Our starting design is a nanobody of 120 residues, and it sits against the strands and adjoining loops of its target, ATP synthase F1 subunit epsilon, using all three CDRs and part of its framework.

Here is the target: MFLEIVTPEKTLYSKEIKYVKVPGSDGQFGVLKDHAPIISTLEKGQIKVVEIDDTEELFDVKGGVIEILKNNIIILLKL

And here is the starting binder: EVQVVESGGGLVQPGGSLRLSCAASGFSISGSNVYLGWYRQAPGNQHERVAIILSGGSTLYPDSVKGRFTISRDNAKNTGYLQMNSLKSEDTAVYYCAAYNLSEDIYQYWGQGTQVTVSS

Backbone model:
Amino acid sequence: MFLEIVTPEKTLYSKEIKYVKVPGSDGQFGVLKDHAPIISTLEKGQIKVVEIDDTEELFDVKGGVIEILKNNIIILLKL
Amino acid sequence: EVQVVESGGGLVQPGGSLRLSCAASGFSISGSNVYLGWYRQAPGNQHERVAIILSGGSTLYPDSVKGRFTISRDNAKNTGYLQMNSLKSEDTAVYYCAAYNLSEDIYQYWGQGTQVTVSS
Repeated sequence: MFLEIVTPEKTLYSKEIKYVKVPGSDGQFGVLKDHAPIISTLEKGQIKVVEIDDTEELFDVKGGVIEILKNNIIILLKL
Repeated sequence: EVQVVESGGGLVQPGGSLRLSCAASGFSISGSNVYLGWYRQAPGNQHERVAIILSGGSTLYPDSVKGRFTISRDNAKNTGYLQMNSLKSEDTAVYYCAAYNLSEDIYQYWGQGTQVTVSS
């Protein structure tokens, strides 16, 4: 699945991934391949990304929105 | 009172072009915390994002439309655009403009959609 993480100014991350965990408004949740479509708000917290080669990336965020559509994920961060 | 309204849909032959407009009111599309995007939904399918423009001007497209579709905006008219070239039958869908305002509170605004039909 493909993940993009953007701010209003620019793209911070754009890569094929295995897994992303996000600080959803109702608690942290993980996204795997073939996750049901969702648009959800994110709280302040940490995004964890696991890349195809098992590299882990962490992003500290103030909140935002996650869109999961057809194994394409975009995270729109608030500044 | 805050809204976006799409226009410019219609019937077009394969290989043709069409420009969609997204007129915004009640907020500025040039706000530093605003994302503007175009989405589509064909019957029986999920929504698909086909373009997004960041407040800084960077644009993102999925591979399905890259090189054929261009998102833009005219800040003076408070209006976004989707230029669609080299249209294919699989581009037939209802096209939606959406805006996210991610300042203190998170708001999203969706239009009612405009039909695009690509048919020989």

Every complex we discuss is a computed model, and every binding outcome is a prediction, not a measurement. Numbering runs sequentially along each chain, with no antibody scheme.

The binder's Y35, I52, Y100 and L102 gather around target L76. Beside them, binder Y39, R49 and Y100 make polar bonds to target E67, while CDR2 lies along the target loop that carries P8. Each round mutates the binder, working from the best design so far, which we call the baseline.

We begin with S32F+I52L+S55T+Q108V. On the target, S32 grazes P8 and L79, I52 rests against I74 and L76, S55 hydrogen-bonds to the P8 backbone, and Q108 brushes I39. Swapping in this set is predicted to leave a far weaker binder, so we keep the start. The model cannot place the variant reliably, and we cannot tell which mutation is responsible.

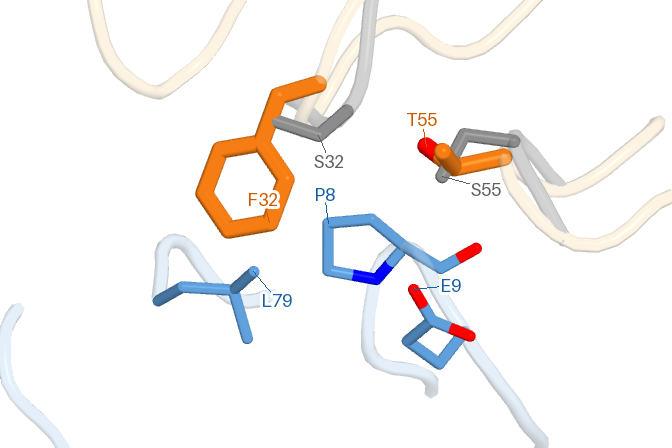
S55T and S32F are overlaid on the earlier pose near target P8, E9 and L79, with old side chains gray, new ones orange and target residues blue. Each close-up shows one of several predicted models, with close polar atoms joined by dashes; only those that persist from model to model count as bonds in the text.

Round two is S32D, at the serine that just reaches target P8 and L79. In predicted binding, it is neither a gain nor a loss, and the baseline stays. The aspartate is equally peripheral, which probably explains why its charge is tolerated. Nearby, binder N33 gains a hydrogen bond to the target's L79 backbone, while binder S55 eases off target P8.

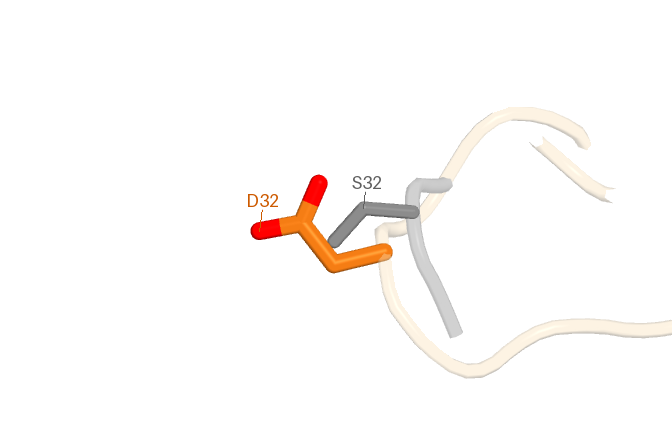
Here is S32D, with no target residue near enough to draw.

Next comes L54I+S55D+G56I+Y100K. L54 lies against target V6 and K10, S55 and G56 bond to the target's P8 backbone, and Y100 covers target V65 and L76 while bonding to E67. Engineered into the baseline, these mutations are predicted to loosen binding severely, and we drop them. No dependable pose emerges, perhaps because CDR2 and CDR3 are disturbed at once.

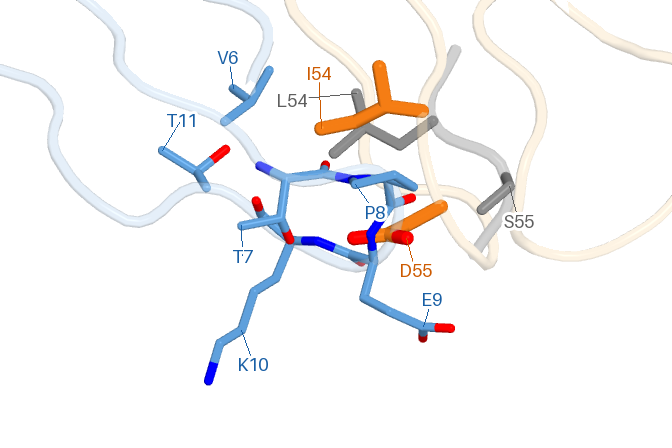
L54I and S55D are overlaid on the earlier pose, beside target V6 through T11.

Round four is N33Q, in CDR1, where the asparagine only skims target P8. Introduced into this binder, it is a predicted improvement, and it joins the baseline. The glutamine settles against target P8 and L79 and hydrogen-bonds to the L79 backbone, so the extra methylene seems to supply useful reach. Elsewhere, binder W110 meets target I39, although S55 and L102 lose their packing against target P8 and L76, respectively.

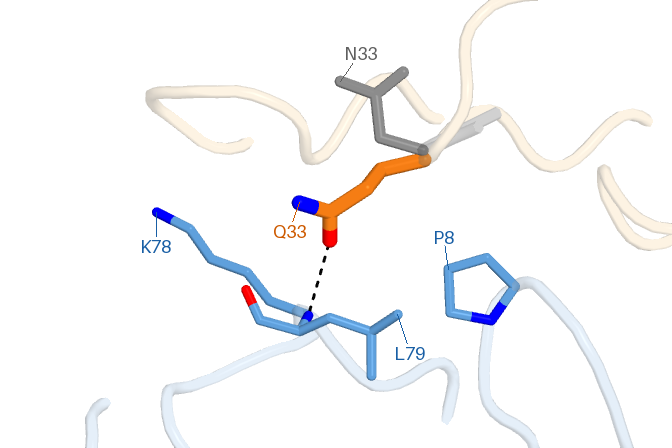
We see N33Q beside target P8, K78 and L79.

Now consider I52H, at the CDR2 isoleucine that leans on target I74 and L76. Swapping it in is expected to leave a weaker binder, so the isoleucine stays. The histidine keeps both contacts and adds a hydrogen bond to target E67, but binder R49 loses its salt bridge to that glutamate. The new bond may simply displace a more valuable one.

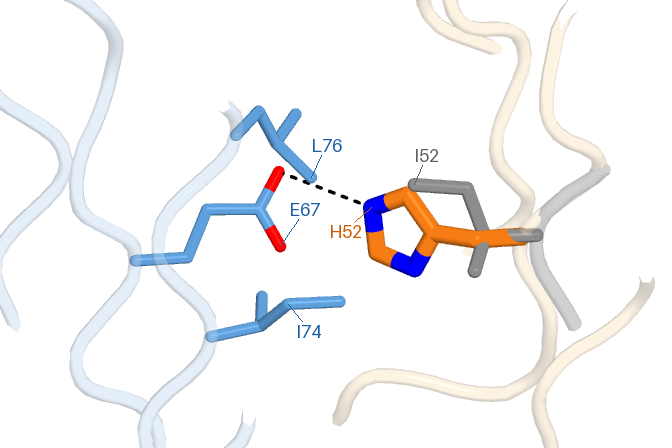
I52H appears with target E67, I74 and L76.

Round six is G56S. This CDR2 glycine holds target P8 through a hydrogen bond between backbones. In terms of modelled binding, the mutation is an improvement, and we carry it forward. The serine preserves that bond, touches target E9 and bonds to its backbone, and binder S55 nestles against target P8 again. A small polar side chain plausibly suits the exposed backbone of this loop.

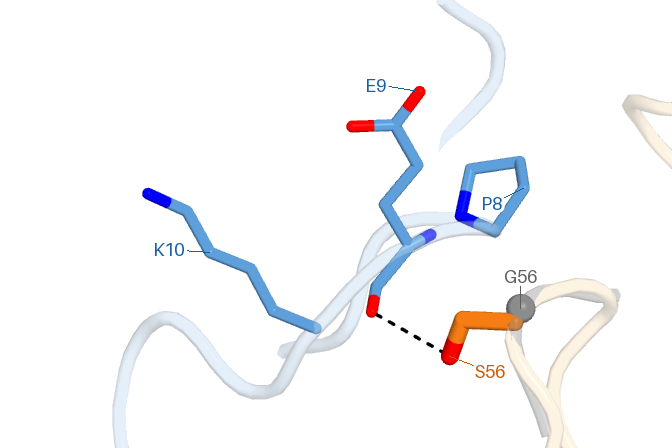
G56S is shown along target P8, E9 and K10.

Two positions back, we have L54F, replacing the leucine that contacts target V6 and K10. Engineered into the baseline, it loosens predicted binding greatly and is discarded. The phenylalanine reaches the same partners, while binder L60 loses touch with target E4. The ring may be too bulky, but the contacts alone do not explain so large a drop.

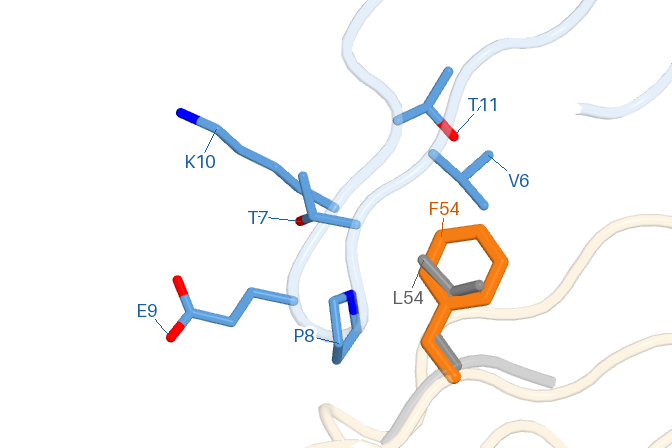
Here L54F faces target V6 through T11.

Round eight is S32G, at a serine that now only brushes target P8. Introduced into this binder, it is a neutral change for predicted binding, and we keep the serine. Glycine makes the same glancing contact. With aspartate also tolerated, this side chain appears to contribute little.

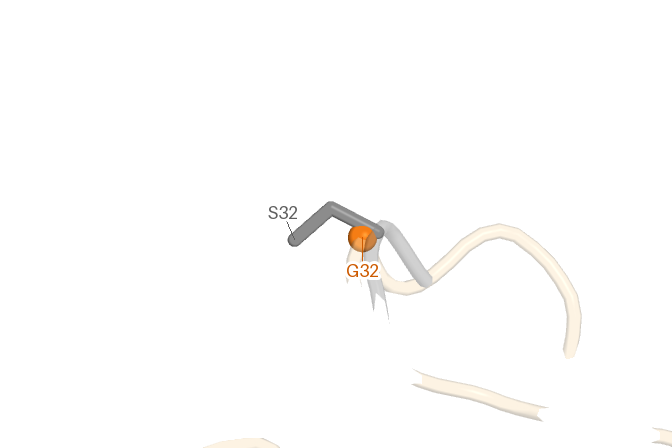
Here is S32G, with no target residue within drawing distance.

We return to CDR2 with I52R. In the current baseline's model, the isoleucine makes only light contact with target I74. Swapping in arginine is predicted to leave a much weaker binder, and we set it aside. The arginine forms a salt bridge with target E4, bonds to T11 and lies against I74. However, binder S56 loses its backbone bond to target P8, and binder S55 loses its packing there. As with histidine, new polar contacts seem to come at the expense of established ones.

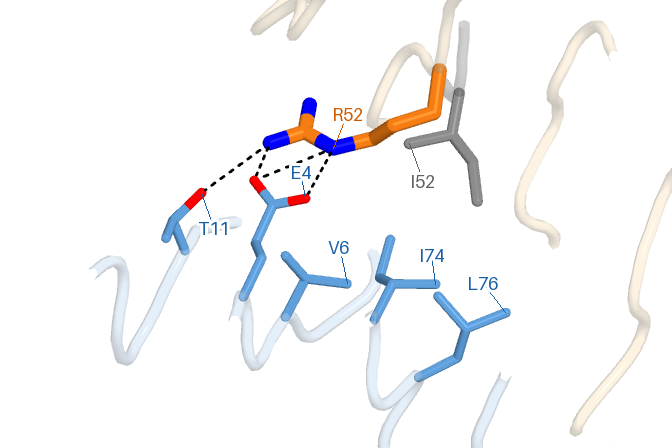
I52R is drawn among target E4, V6, T11, I74 and L76.

Round ten is L54D, again at the leucine against target V6 and K10. In terms of computed binding, it is a large step backward, so the baseline holds. The variant has no trustworthy placement to inspect. You might expect aspartate to pair with the lysine, but losing nonpolar cover for the valine probably costs more.

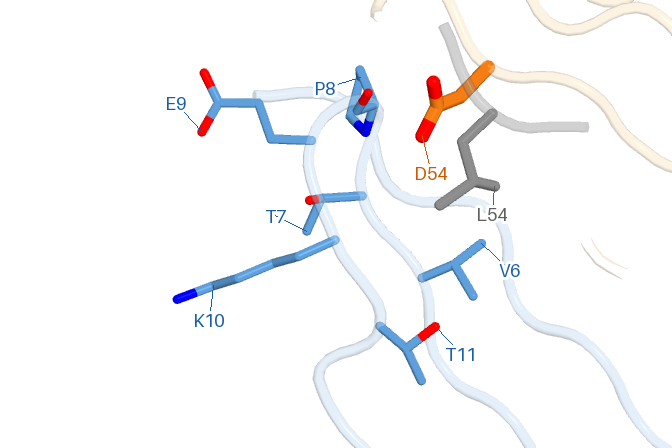
L54D is shown with target V6 through T11.

Now we have Y35F+S58Q+S103E+E104G. Y35 sits among target V6, T7, P8 and L76, bonding to the backbones of V6 and L77. S58 grazes target E9, S103 grazes target K78, and the E104 backbone bonds to that lysine. Engineered into the baseline, the set tightens predicted binding, and all four mutations go forward.

F35 keeps the ring contacts without the hydroxyl's bonds, and Q58 hydrogen-bonds to both the backbone and side chain of target T11. E103 has no lasting contact, while G104 retains the backbone bond. Binder L102 regains target L76, and binder L60 leaves target E4. The glutamine's added reach is one plausible explanation, but no variant separates these mutations.

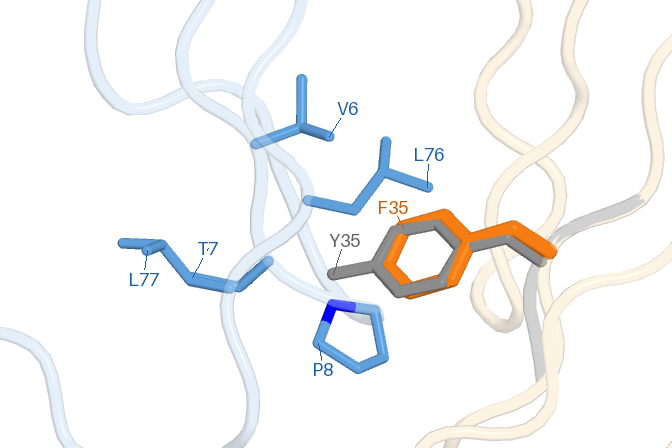
Y35F appears among target V6, T7, P8, L76 and L77.

Round twelve is Q33M+S56A+Y100H+I106V. Q33 and S56 bond to the target backbone at L79 and E9, Y100 spans target V65, E67 and L76, and I106 meets target T41 and G64. Introduced into this binder, the combination is a major predicted setback and is dropped. M33 and A56 lose those hydrogen bonds. H100 still bonds to target E67 but leaves V65, V106 leaves target G64, and binder R49 loses a salt bridge it has by now formed with target E4. Several losses probably add up.

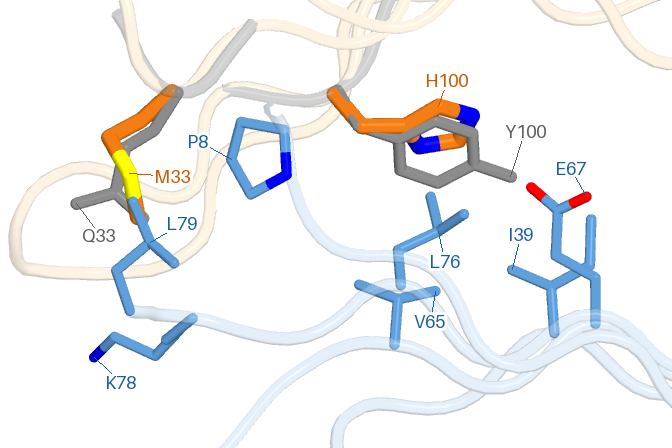
Q33M and Y100H are drawn with target residues including P8, V65, E67, L76 and L79.

Next is I106L alone, at the CDR3 isoleucine resting on target T41 and G64. Swapping in this isomer is expected to leave a weaker binder, so we keep isoleucine. Leucine holds on to target T41 but trades G64 for V65. Since size and greasiness hardly change, the position of the branch likely matters.

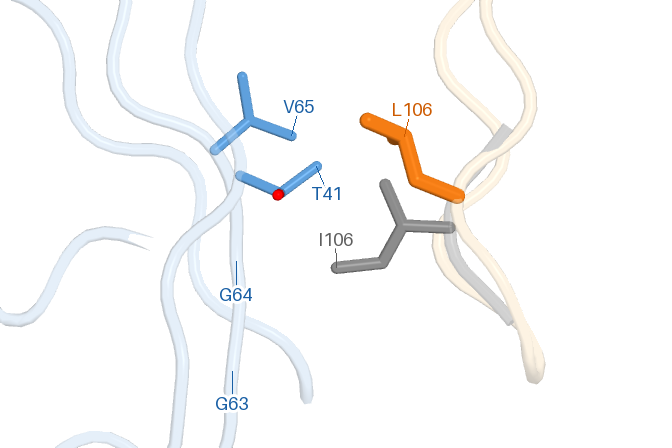
We see I106L near target T41, G63, G64 and V65.

Round fourteen is the reversion Q33N, at the glutamine that lies against target P8 and L79 and bonds to the L79 backbone. For predicted binding, it is a step backward, and glutamine stays. Asparagine makes the hydrogen bond but loses the packing, and binder W110 parts from target I39. That suggests glutamine's advantage goes beyond the bond itself.

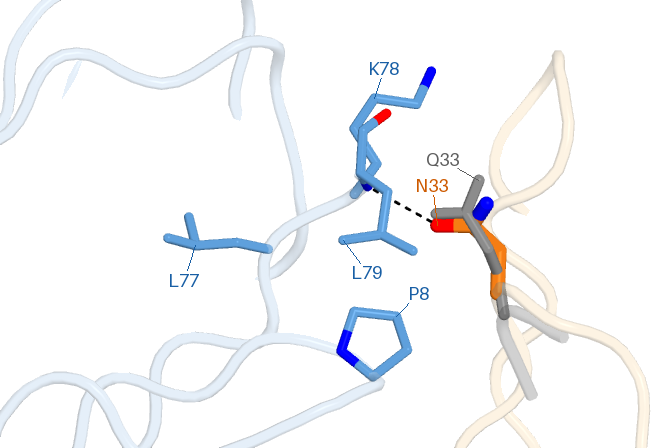
Q33N is shown beside target P8, L77, K78 and L79.

Then comes Q33D+S56G+Q58R+Y100F. The outgoing residues hydrogen-bond to target L79, E9, T11 and E67, respectively. Engineered into the baseline, these mutations sharply loosen modelled binding, and none is kept. D33 loses its bond, G56 leaves target E9, R58 bonds to target T11 but no longer to its backbone, and F100 retains only target L76. Binder R49 also loses its salt bridge to target E4. The thinner polar network is a likely cause, though we cannot apportion blame.

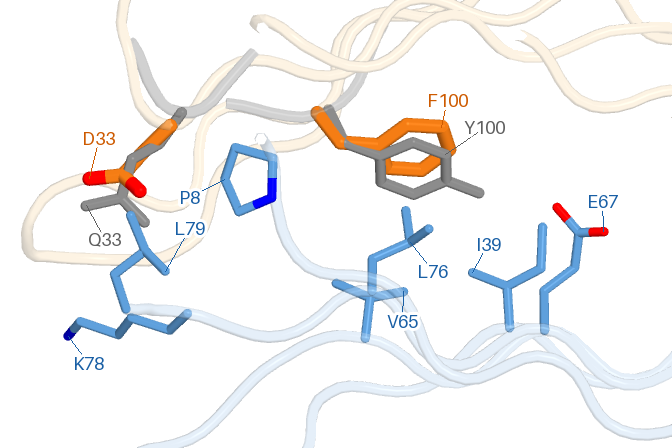
Y100F and Q33D appear with target residues including P8, V65, E67, L76 and L79.

Round sixteen is L54A+N101D+G104E+D105G. L54 contacts target V6 and K10, the G104 backbone bonds to target K78, and N101 and D105 have no stable partner. Introduced into this binder, the set is a predicted setback, and the baseline stands. A54 touches target P8 instead, E104 and G105 merely skim target K78, and D101 stays unengaged. Binder I52 also lifts off target I74 and L76, so weaker nonpolar packing may be responsible.

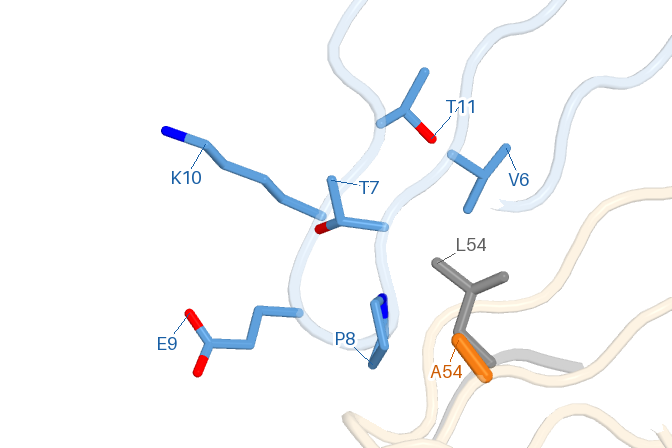
Here L54A lies alongside target V6 through T11.

Now take F35Y+L54I+S56E+L102A. On the target, F35 touches V6 through P8 and L76, L54 meets V6 and K10, S56 bonds to P8 and E9, and L102 covers L76 through K78. Swapping in these four is predicted to leave a far weaker binder, so we discard them. Y35 recovers its hydrogen bonds, but I54 slips off target V6, E56 loses its bonds, and A102 reaches only target K78. Placing a glutamate beside target E9 may add repulsion to those losses.

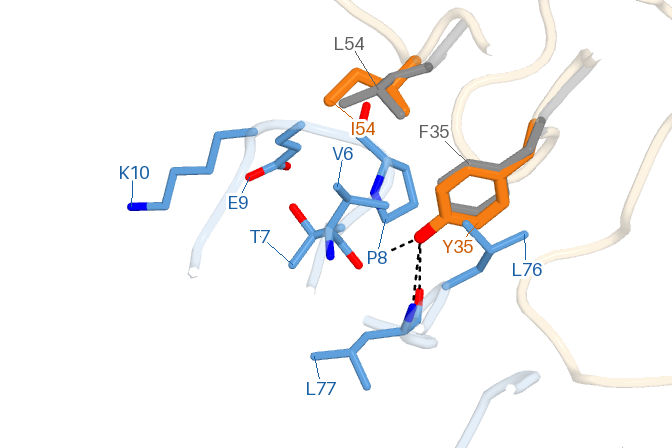
F35Y and L54I are drawn with target V6 through K10, L76 and L77.

Round eighteen is S55A+Y100L+L102F+I106D. On the target, S55 holds P8, Y100 spans V65, E67 and L76, L102 lies along L76 through K78, and I106 meets T41 and G64. In terms of predicted binding, this is a large step backward, and the baseline is unchanged. A55 keeps its contacts and F102 spreads onto target G64 and V65, but L100 loses target E67 and D106 disengages. Binder Q33, Y39 and R49 also shed contacts. The larger ring apparently cannot make up for all that.

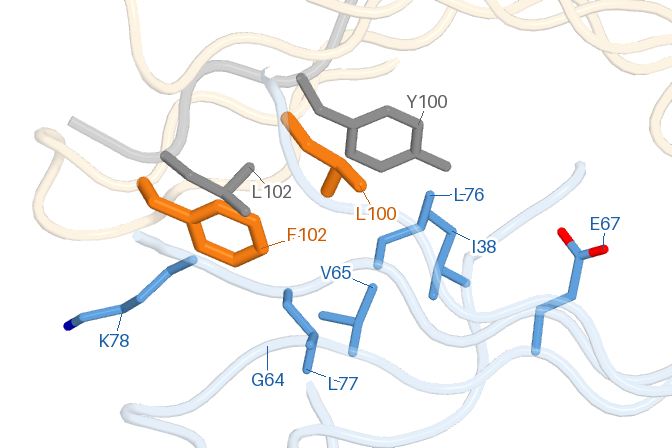
L102F and Y100L appear with target residues including G64, V65, E67, L76 and K78.

The best design, then, is the one from round eleven. It carries N33Q+Y35F+G56S+S58Q+S103E+E104G, has a confidently modelled interface, and is predicted to bind far better than the start.

Here is its sequence: EVQVVESGGGLVQPGGSLRLSCAASGFSISGSQVFLGWYRQAPGNQHERVAIILSSGQTLYPDSVKGRFTISRDNAKNTGYLQMNSLKSEDTAVYYCAAYNLEGDIYQYWGQGTQVTVSS

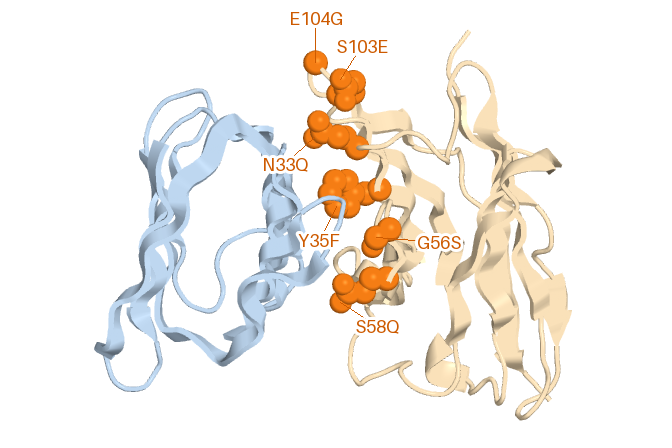
The whole final complex shows the target in pale blue, the binder in pale orange, and the side chains that differ from the start as orange spheres.

So what does this target want? The predictions favor closely fitted nonpolar side chains over its strands: on the binder, an aromatic ring at 35, isoleucine at 52 and 106, and leucine at 54 and probably 102. They also favor keeping binder Y39, R49 and Y100 around target E67. Every set that replaces Y100 fares far worse, although that position never changes alone.

Around this core, the predictions favor uncharged polar residues that reach the target's backbone: glutamine at binder position 33, serine at 56 and, less certainly, glutamine at 58. Binder position 32 tolerates aspartate or glycine. What the models discourage is histidine or arginine at 52, phenylalanine or aspartate at 54, and even a shifted branch at 106. Above all, they suggest judging any new hydrogen bond or salt bridge by what it displaces.